# Mutations in a minibinder against a winged helix-turn-helix regulator

The target was a winged helix-turn-helix transcriptional regulator from Chloroflexota.

Target sequence: MDNLTQALLRIGQATRTIALDEARAVGLTPVQAQTLLFVSNTKSFATTVRQLAATLGATNASTVGVIDALVAKGLLRREPGEHDRRITLLRLTAEGQQACKRLGQWGHQLQAALQQLTAEQRQALESGLGAVIWSLRTSGHLTVAEPCRGCIYFAEDAAPGQPEPHYCRLIQQFLPEEEARKDCPEHTPPDQAGTPHRLARDDVDPDVRNG

Starting binder sequence: MTKEEMKEKFKQLKNWQEVRAFFLQYYDENKSDLESPESLFFQELTREYFFKFYGDIYGDDNQ

The predicted pose of the binder on its target:
């Protein structure tokens, strides 16, 4: 109804429509494109067959079929887990990385548009979107897979000036900025377990607090 | 908490959710000094048990 809500909905619809067109332009089905983007945008330790199936909302068997097609196209490959060879991890080939670049052109256009903002406008937008995302996460409308920032395991800039300046305490690896921006299903914010009071819960339930 | 007390508590944990909860408690109590030798040892145990339980959940059925 208001202008901000309409703007967010219009951007969301454009993103969906362009993503479907981008998949067709590179000769992929929507689920194949979604699979490549999952592997591209998910932390390296978590690109498992089972995590992909959950992301697609599909059976493991259907998911294996999608993976097999992409492997046959030379876009994807399998490798055993570094810490447990029972796990199969999915990786992009060089050709898969190029396909993902073509699939992500709308994201680059959005990034360029955001760079046109003043620093004050960008900070205000980040703050406002952060509050909205927090609200949607609390109400259960957003999933838990998020980048490293805000995670209790993340040590930002632990090795300043290095190519991999960040550190993840969970997997005990230094990370480049690119990895730190990928989605992590194990992302753990500090306030979920240690906060005795949740602001939204107490304020939203008037029957509990109308005393 | 000593190294032996940490080891004993980790041995009692049954799944990743319990390991995560134990780390969150430790983090909340020790977040001003996560680089001490004791904290680094605790973090190493967390990593060990995370990958142990992660393989149980996400390992291939064909093995």
């Amino acid at each position: 109804m208001d202008n901000l809500t309409q703007a967010l909905l219009r951007i969301g619809q454009a993103t969906r429509t362009i993503a479907l067109d981008e998949a067709r332009a590179v000769g992929l089905t929507p689920v194949q494109a979604q699979t490549l983007l999952f592997v591209s945008n998910t932390k390296s330790f978590a690109t498992t067959v089972r995590q992909l199936a959950a992301t697609l909302g599909a059976t493991n068997a259907s998911t294996v079929g999608v993976i097999d097609a992409l492997v046959a196209k030379g876009l994807l490959r399998r490798e055993p887990g570094e810490h447990d060879r029972r796990i199969t991890l999915l990786r992009l080939t060089a050709e898969g990385q190029q396909a993902c670049k073509r699939l992500g052109q709308w994201g680059h256009q959005l990034q360029a548009a955001l760079q046109q903002l003043t620093a004050e406008q960008r900070q205000a937008l980040e703050s406002g979107l952060g509050a909205v995302i927090w609200s949607l996460r609390t109400s259960g409308h957003l999933t838990v897979a998020e980048p490293c920032r805000g995670c209790i395991y993340f040590a930002e800039d632990a090795a300043p000036g290095q190519p991999e300046p960040h550190y993840c305490r969970l997997i005990q690896q230094f990370l480049p900025e690119e990895e730190a921006r990928k989605d992590c299903p194990e992302h753990t914010p500090p306030d979920q377990a240690g906060t005795p009071h949740r602001l939204a819960r107490d304020d939203v339930d008037p029957d509990v607090r109308n005393g | 908490m000593t190294k032996e007390e940490m080891k004993e508590k980790f041995k009692q944990l049954k799944n990743w959710q319990e390991v995560r909860a134990f780390f969150l408690q430790y983090y909340d109590e020790n977040k001003s000094d996560l680089e001490s030798p004791e904290s680094l040892f605790f973090q190493e145990l967390t990593r060990e048990y995370f990958f142990k339980f992660y393989g149980d959940i996400y390992g291939d059925d064909n093995q």

All structures and effects on binding were computational predictions, and none was measured.

## L34F

The L34F mutant was predicted to bind more weakly than the starting design, which remained the running best. Leu34, in a binder loop, had rested against target Arg169. The bulkier ring may have fitted less well there, but the mutant could not be placed reliably on the target.

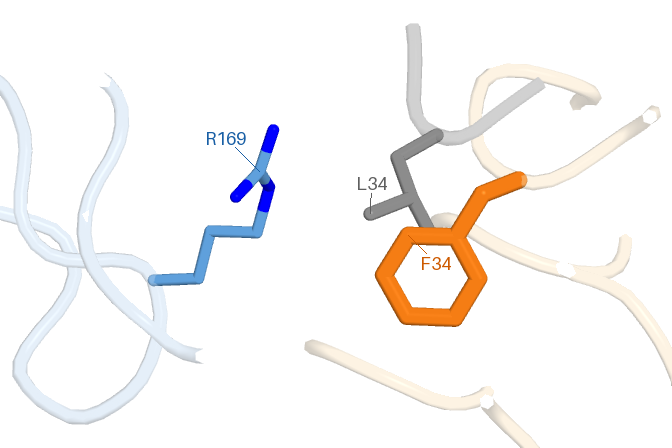
L34F near target Arg169, with the old side chain in gray, the new one in orange and target residues in blue. Here and below, any dashes link polar atoms that lie close in one sampled model; the description keeps to bonds found in a majority of the models.

## Q43R, F50Y and F51E

Adding Q43R, F50Y and F51E to helix 3 was expected to weaken binding greatly. Binder Gln43 had contacted target Arg169 and Gln172, while the two phenylalanines covered a patch including target Phe45, Leu170 and Ile171. No dependable complex emerged. Charge repulsion near Arg169 and lost nonpolar packing were both plausible, but the mutations' effects could not be separated.

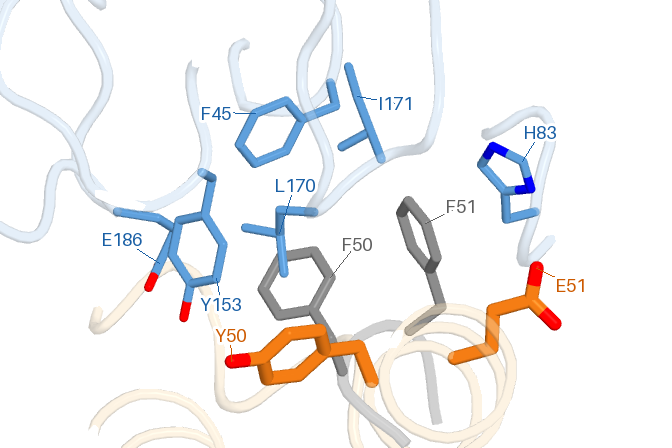
F50Y and F51E laid onto the earlier design's pose, near target Phe45, His83, Leu170 and Ile171.

## W16V

W16V, in helix 2, improved predicted binding and was carried forward. Binder Trp16 had packed against target Leu170 and Glu186 and hydrogen-bonded to the latter, whereas valine only grazed Glu186. The binder shifted, and its Arg20 formed a salt bridge with that glutamate. Removing the large ring may have allowed a charge pairing worth more than the contacts surrendered.

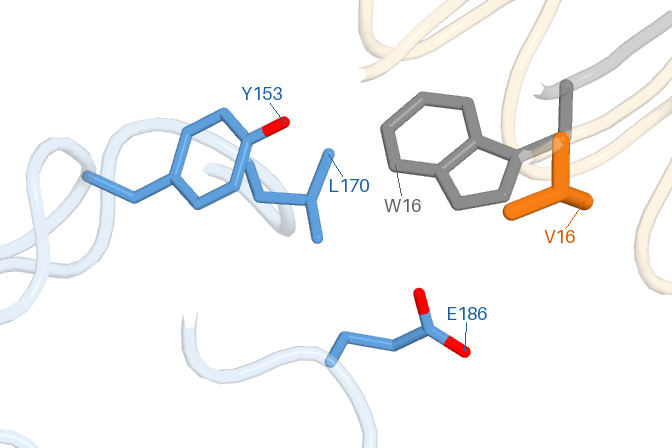
W16V beside target Tyr153, Leu170 and Glu186.

## F51L

The computed effect of F51L was a large decrease in binding. Binder Phe51 had lain against target His83 and Ile171, and the mutant's placement was uncertain. Since leucine is also nonpolar, the site appeared to need the size or flat face of a ring.

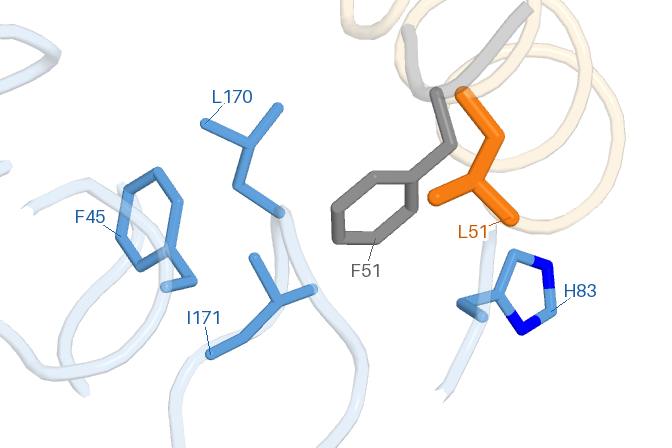
F51L among target Phe45, His83, Leu170 and Ile171.

## F51Y

Following F51Y, the binder was predicted to hold the target more weakly than the running best. Tyrosine preserved the packing against target His83 and Ile171, so the contacts did not explain the cost of the added hydroxyl.

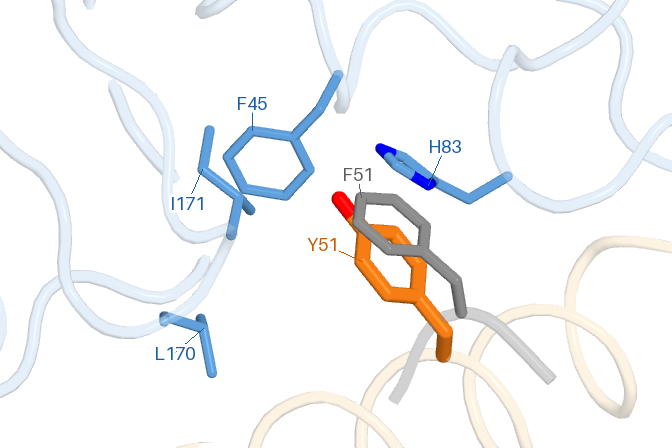
F51Y among target Phe45, His83, Leu170 and Ile171.

## L34H

When L34H was introduced, modelled binding weakened sharply. No trustworthy pose showed whether histidine could replace binder Leu34 against target Arg169. Together with L34F, this suggested that an aliphatic side chain suited the arginine's hydrocarbon stem better than a ring did.

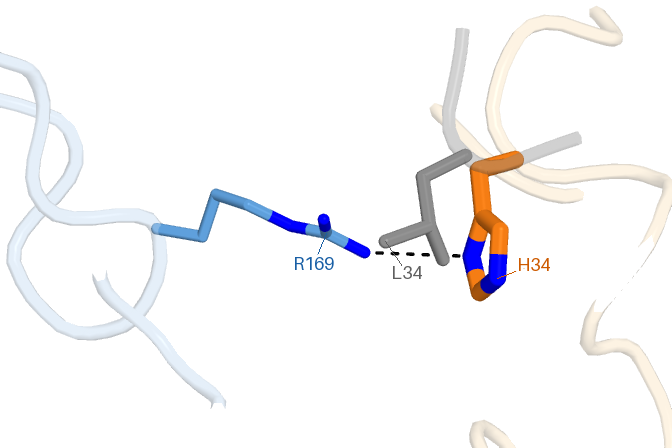
L34H beside target Arg169.

## F23M

The F23M mutant was predicted to bind less strongly than the running best. Binder Phe23, in helix 2, had packed against target Ile152 and Tyr153; methionine kept Tyr153 but exchanged Ile152 for Arg169 and Leu170. The pose shifted, and binder Tyr27 also left Ile152, reaching target Arg169 and Gln172. The rigid ring probably positioned this helix better than a flexible chain could.

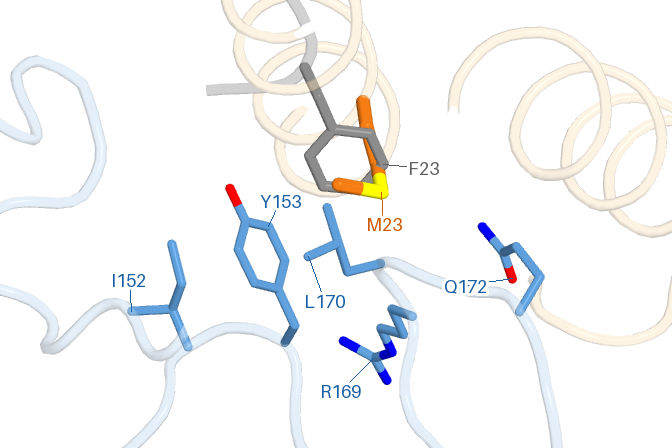
F23M with target Ile152, Tyr153, Arg169, Leu170 and Gln172.

## T46H

Adding T46H to helix 3 was expected to tighten binding, and this mutant became the running best. Binder Thr46 had scarcely reached target Leu170, whereas histidine packed against target Tyr153. Contact between the two rings may have outweighed the packing lost elsewhere by binder Arg20, Gln43 and Phe50.

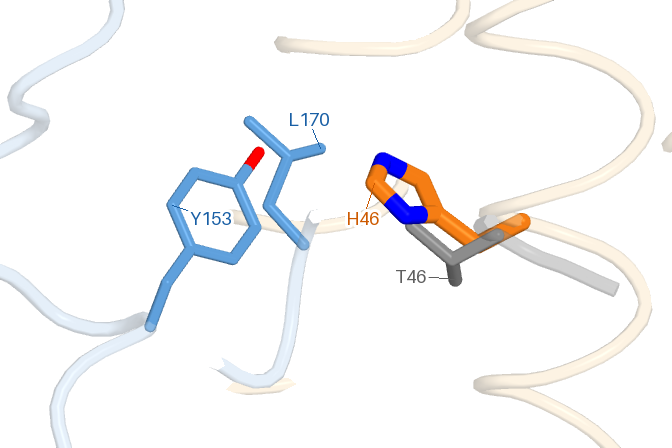
T46H beside target Tyr153 and Leu170.

## Q43Y, H46L and G59Y

Against the running best, Q43Y, H46L and G59Y together gave much poorer predicted binding. Binder Tyr43 gained packing against target Arg169, and binder Tyr59, in the terminal loop, engaged target Arg50 and Arg86. However, position 46 traded target Tyr153 for Leu170, and binder Leu34 and Ile57 lost their contacts with Arg169 and Arg50, respectively. New contacts seemed to displace more useful ones, although no single mutation could be blamed.

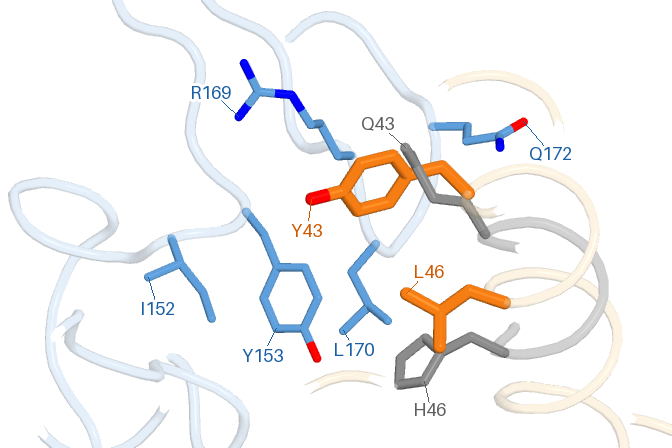
Q43Y and H46L near target Tyr153, Arg169, Leu170 and Gln172.

## F51Q, D56P and D60R

For F51Q, D56P and D60R, the computed change was a steep fall in binding, with no reliable pose. The mutations removed binder Phe51's ring, the salt bridge from binder Asp56 to target Arg86, and binder Asp60, which had hydrogen-bonded to target Arg86 and Thr88. Proline could also have distorted helix 3, and arginine could have repelled Arg86, but these explanations were not isolated.

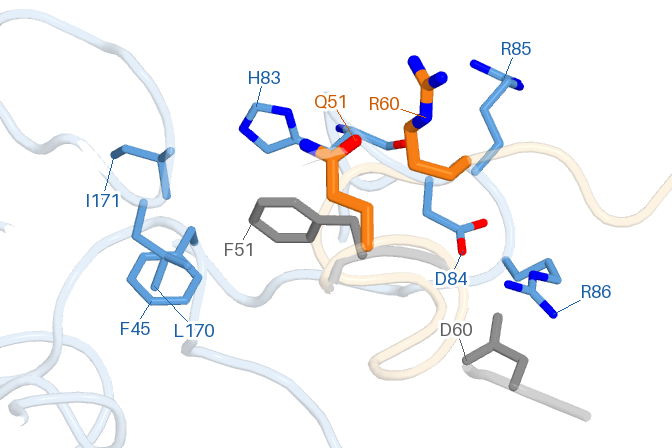
D60R and F51Q laid onto the earlier design's pose, near target His83, Arg85, Arg86 and Ile171.

## L34F, K52F and Y54F

After L34F, K52F and Y54F, the binder was predicted to bind more weakly. Its Phe34 still met target Arg169, its Phe52 found no stable partner, and its Phe54 touched target Phe45 as well as Ile87. Binder Arg47 and Phe51 both lost contact with target His83, which may have contributed to the combined decline.

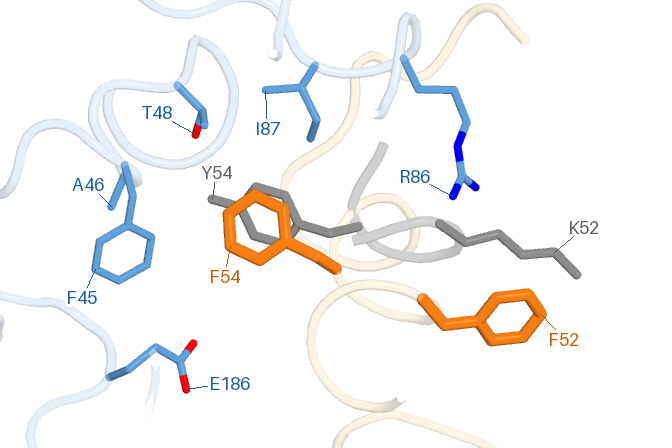
Y54F and K52F near target Phe45, Arg86 and Ile87.

## S32G, L40K and F51Y

When S32G, L40K and F51Y were introduced together, modelled binding improved, and all three were kept. Binder positions 32, in a loop, and 40, in helix 3, had no persistent target contact before or after, while Tyr51 retained the packing against target His83 and Ile171. Binder Tyr58 gained packing against target Glu186, and binder Arg47 lost its hydrogen bond to His83. Because F51Y alone had been unfavorable in an earlier background, its effect may have depended on context or been offset by the other mutations. The contacts left this unresolved.

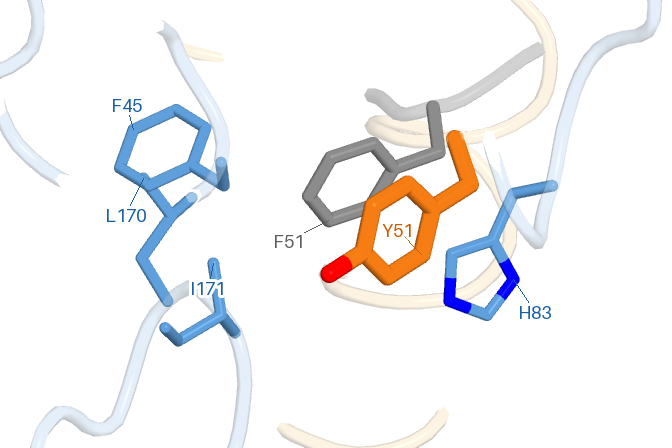
F51Y with target Phe45, His83, Leu170 and Ile171.

## Y58D

The Y58D mutant was predicted to bind far more weakly than the running best. At the end of helix 3, binder Tyr58 had packed against target Ala46, Thr48, Gln51, Ile87, Pro185 and Glu186, with hydrogen bonds to Thr48 and Glu186. Aspartate kept only the packing against Thr48 and Ile87. The pose moved, and binder Asp60 lost its hydrogen bonds to target Arg86 and Thr88. A short, charged side chain apparently could not fill this site.

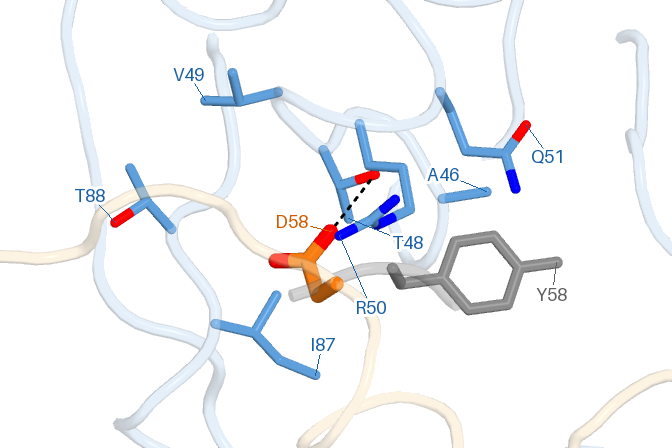
Y58D among target Ala46, Thr48, Gln51 and Ile87.

## Y27F

Adding Y27F to helix 2 was expected to make binding much weaker. The ring stayed against target Ile152 but lost target Pro190, and binder Tyr58 lost its packing against target Ala46 and its backbone hydrogen bond to target Thr48. The hydroxyl may have helped seat the binder, although it had shown no hydrogen bond to the target that would explain so large an effect.

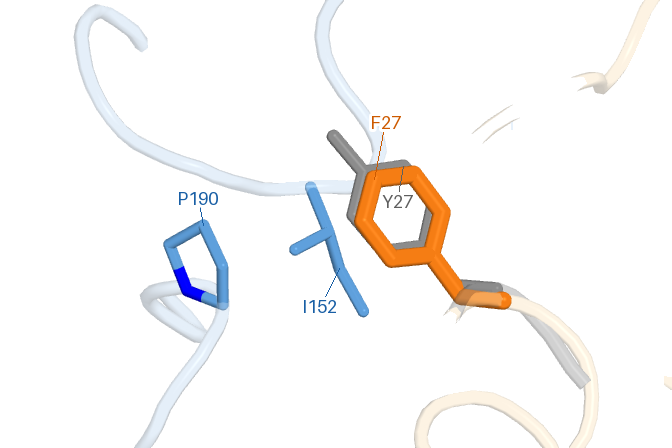
Y27F beside target Ile152 and Pro190.

## G55E

G55E lowered predicted binding relative to the running best. Binder Gly55, in helix 3, had only brushed the target, whereas glutamate packed against target Ile87. Binder Tyr58 lost that same partner, and binder Asp56 lost its salt bridge to target Arg86, suggesting that the added side chain crowded its neighbors.

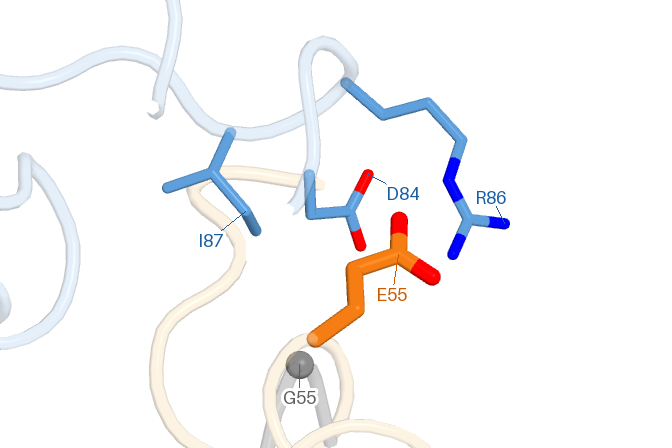
G55E near target Asp84, Arg86 and Ile87.

## L24Y, H46F and Y51D

The computed result of L24Y, H46F and Y51D was a large loss of binding. Binder Leu24 had contacted target Pro190 and Asp191, while binder His46 and Tyr51 lay against target Tyr153 and the His83–Ile171 patch, respectively. The mutant had no credible pose. Losing the ring at position 51 was consistent with earlier declines, but the other mutations may also have mattered.

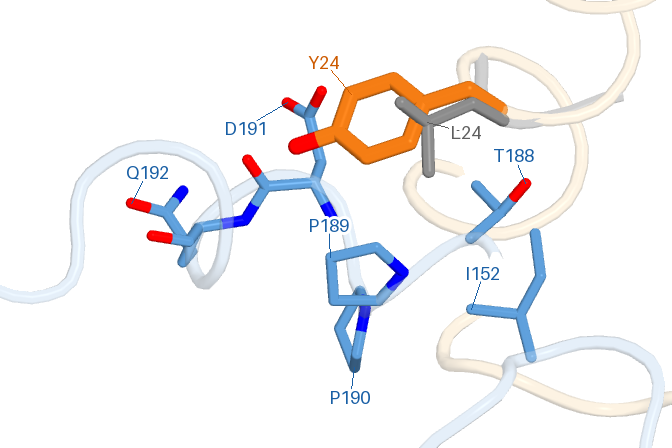
L24Y laid onto the earlier design's pose, near target Ile152, Thr188, Pro190 and Asp191.

## F50G

Following F50G, predicted binding was far weaker, and the binder could not be positioned with confidence. Its Phe50 had packed against target Leu170 and Glu186. Glycine presumably left a cavity there and may also have destabilized helix 3.

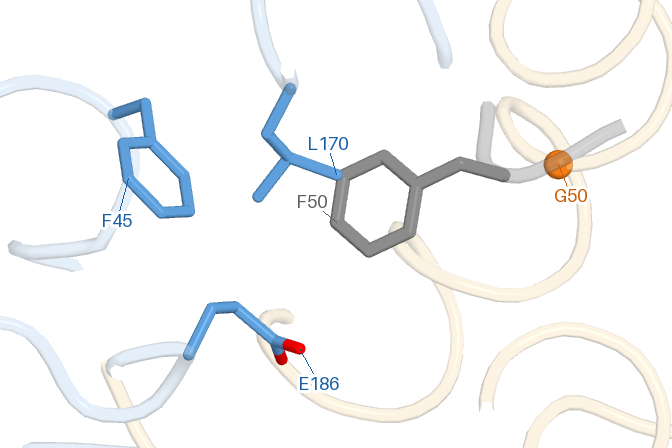
F50G laid onto the earlier design's pose, beside target Phe45, Leu170 and Glu186.

## Y58I

When Y58I was introduced, modelled binding dropped greatly. Isoleucine touched target Thr48, Arg50 and Ile87 but lacked tyrosine's hydrogen bonds and its reach to target Pro185 and Glu186. As with Y58D, the pose shifted and binder Asp60 lost its hydrogen bonds. Hydrophobicity alone therefore seemed insufficient here.

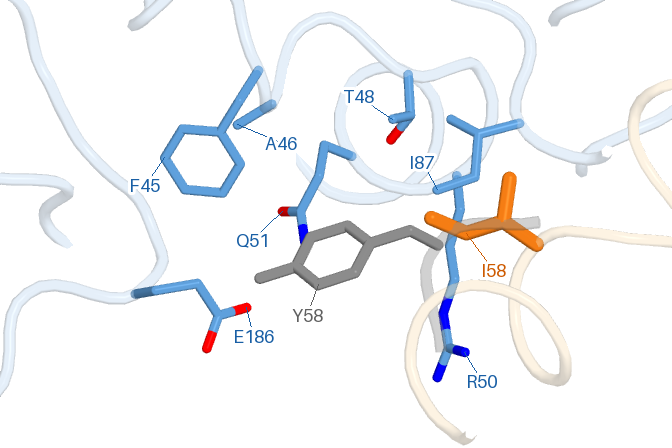
Y58I among target Thr48, Arg50, Ile87 and Glu186.

## The resulting design and the target's preferences

The best design carried W16V, S32G, L40K, T46H and F51Y. It was predicted to bind far better than the starting design, with a confidently modelled interface.

Final binder sequence: MTKEEMKEKFKQLKNVQEVRAFFLQYYDENKGDLESPESKFFQELHREYFYKFYGDIYGDDNQ

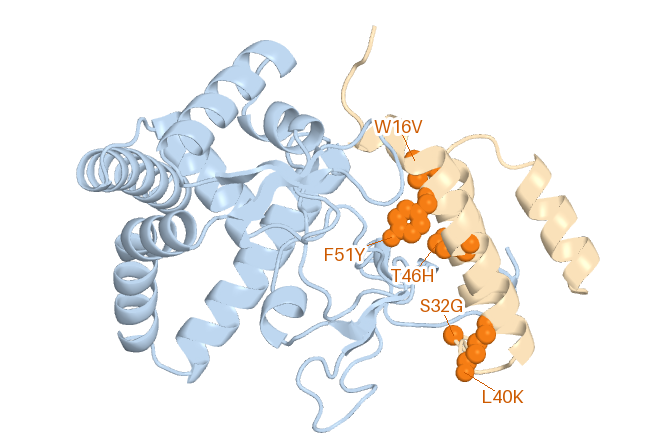
The whole final complex, with the target in pale blue, the binder in pale orange and side chains differing from the start as orange spheres.

The predictions favored an interface carried largely by rings. On binder helix 3, these were His46 against target Tyr153, Phe50 against target Leu170, phenylalanine or tyrosine at position 51 against target His83 and Ile171, and Tyr58 reaching from target Thr48 to Glu186. On helix 2, they favored Phe23 and Tyr27 against target Ile152, and the smaller valine at position 16, which accompanied a salt bridge from binder Arg20 to target Glu186. Binder Leu34 suited target Arg169. Binder Asp56 and Asp60 supplied polar contacts around target Arg86, although neither was tested alone.

The predictions argued against removing the rings at binder positions 23, 50, 51 and 58, deleting the hydroxyl of Tyr27, placing a ring at position 34, or replacing Gly55 with glutamate. They also disfavored several mutants that gained new contacts while displacing established ones.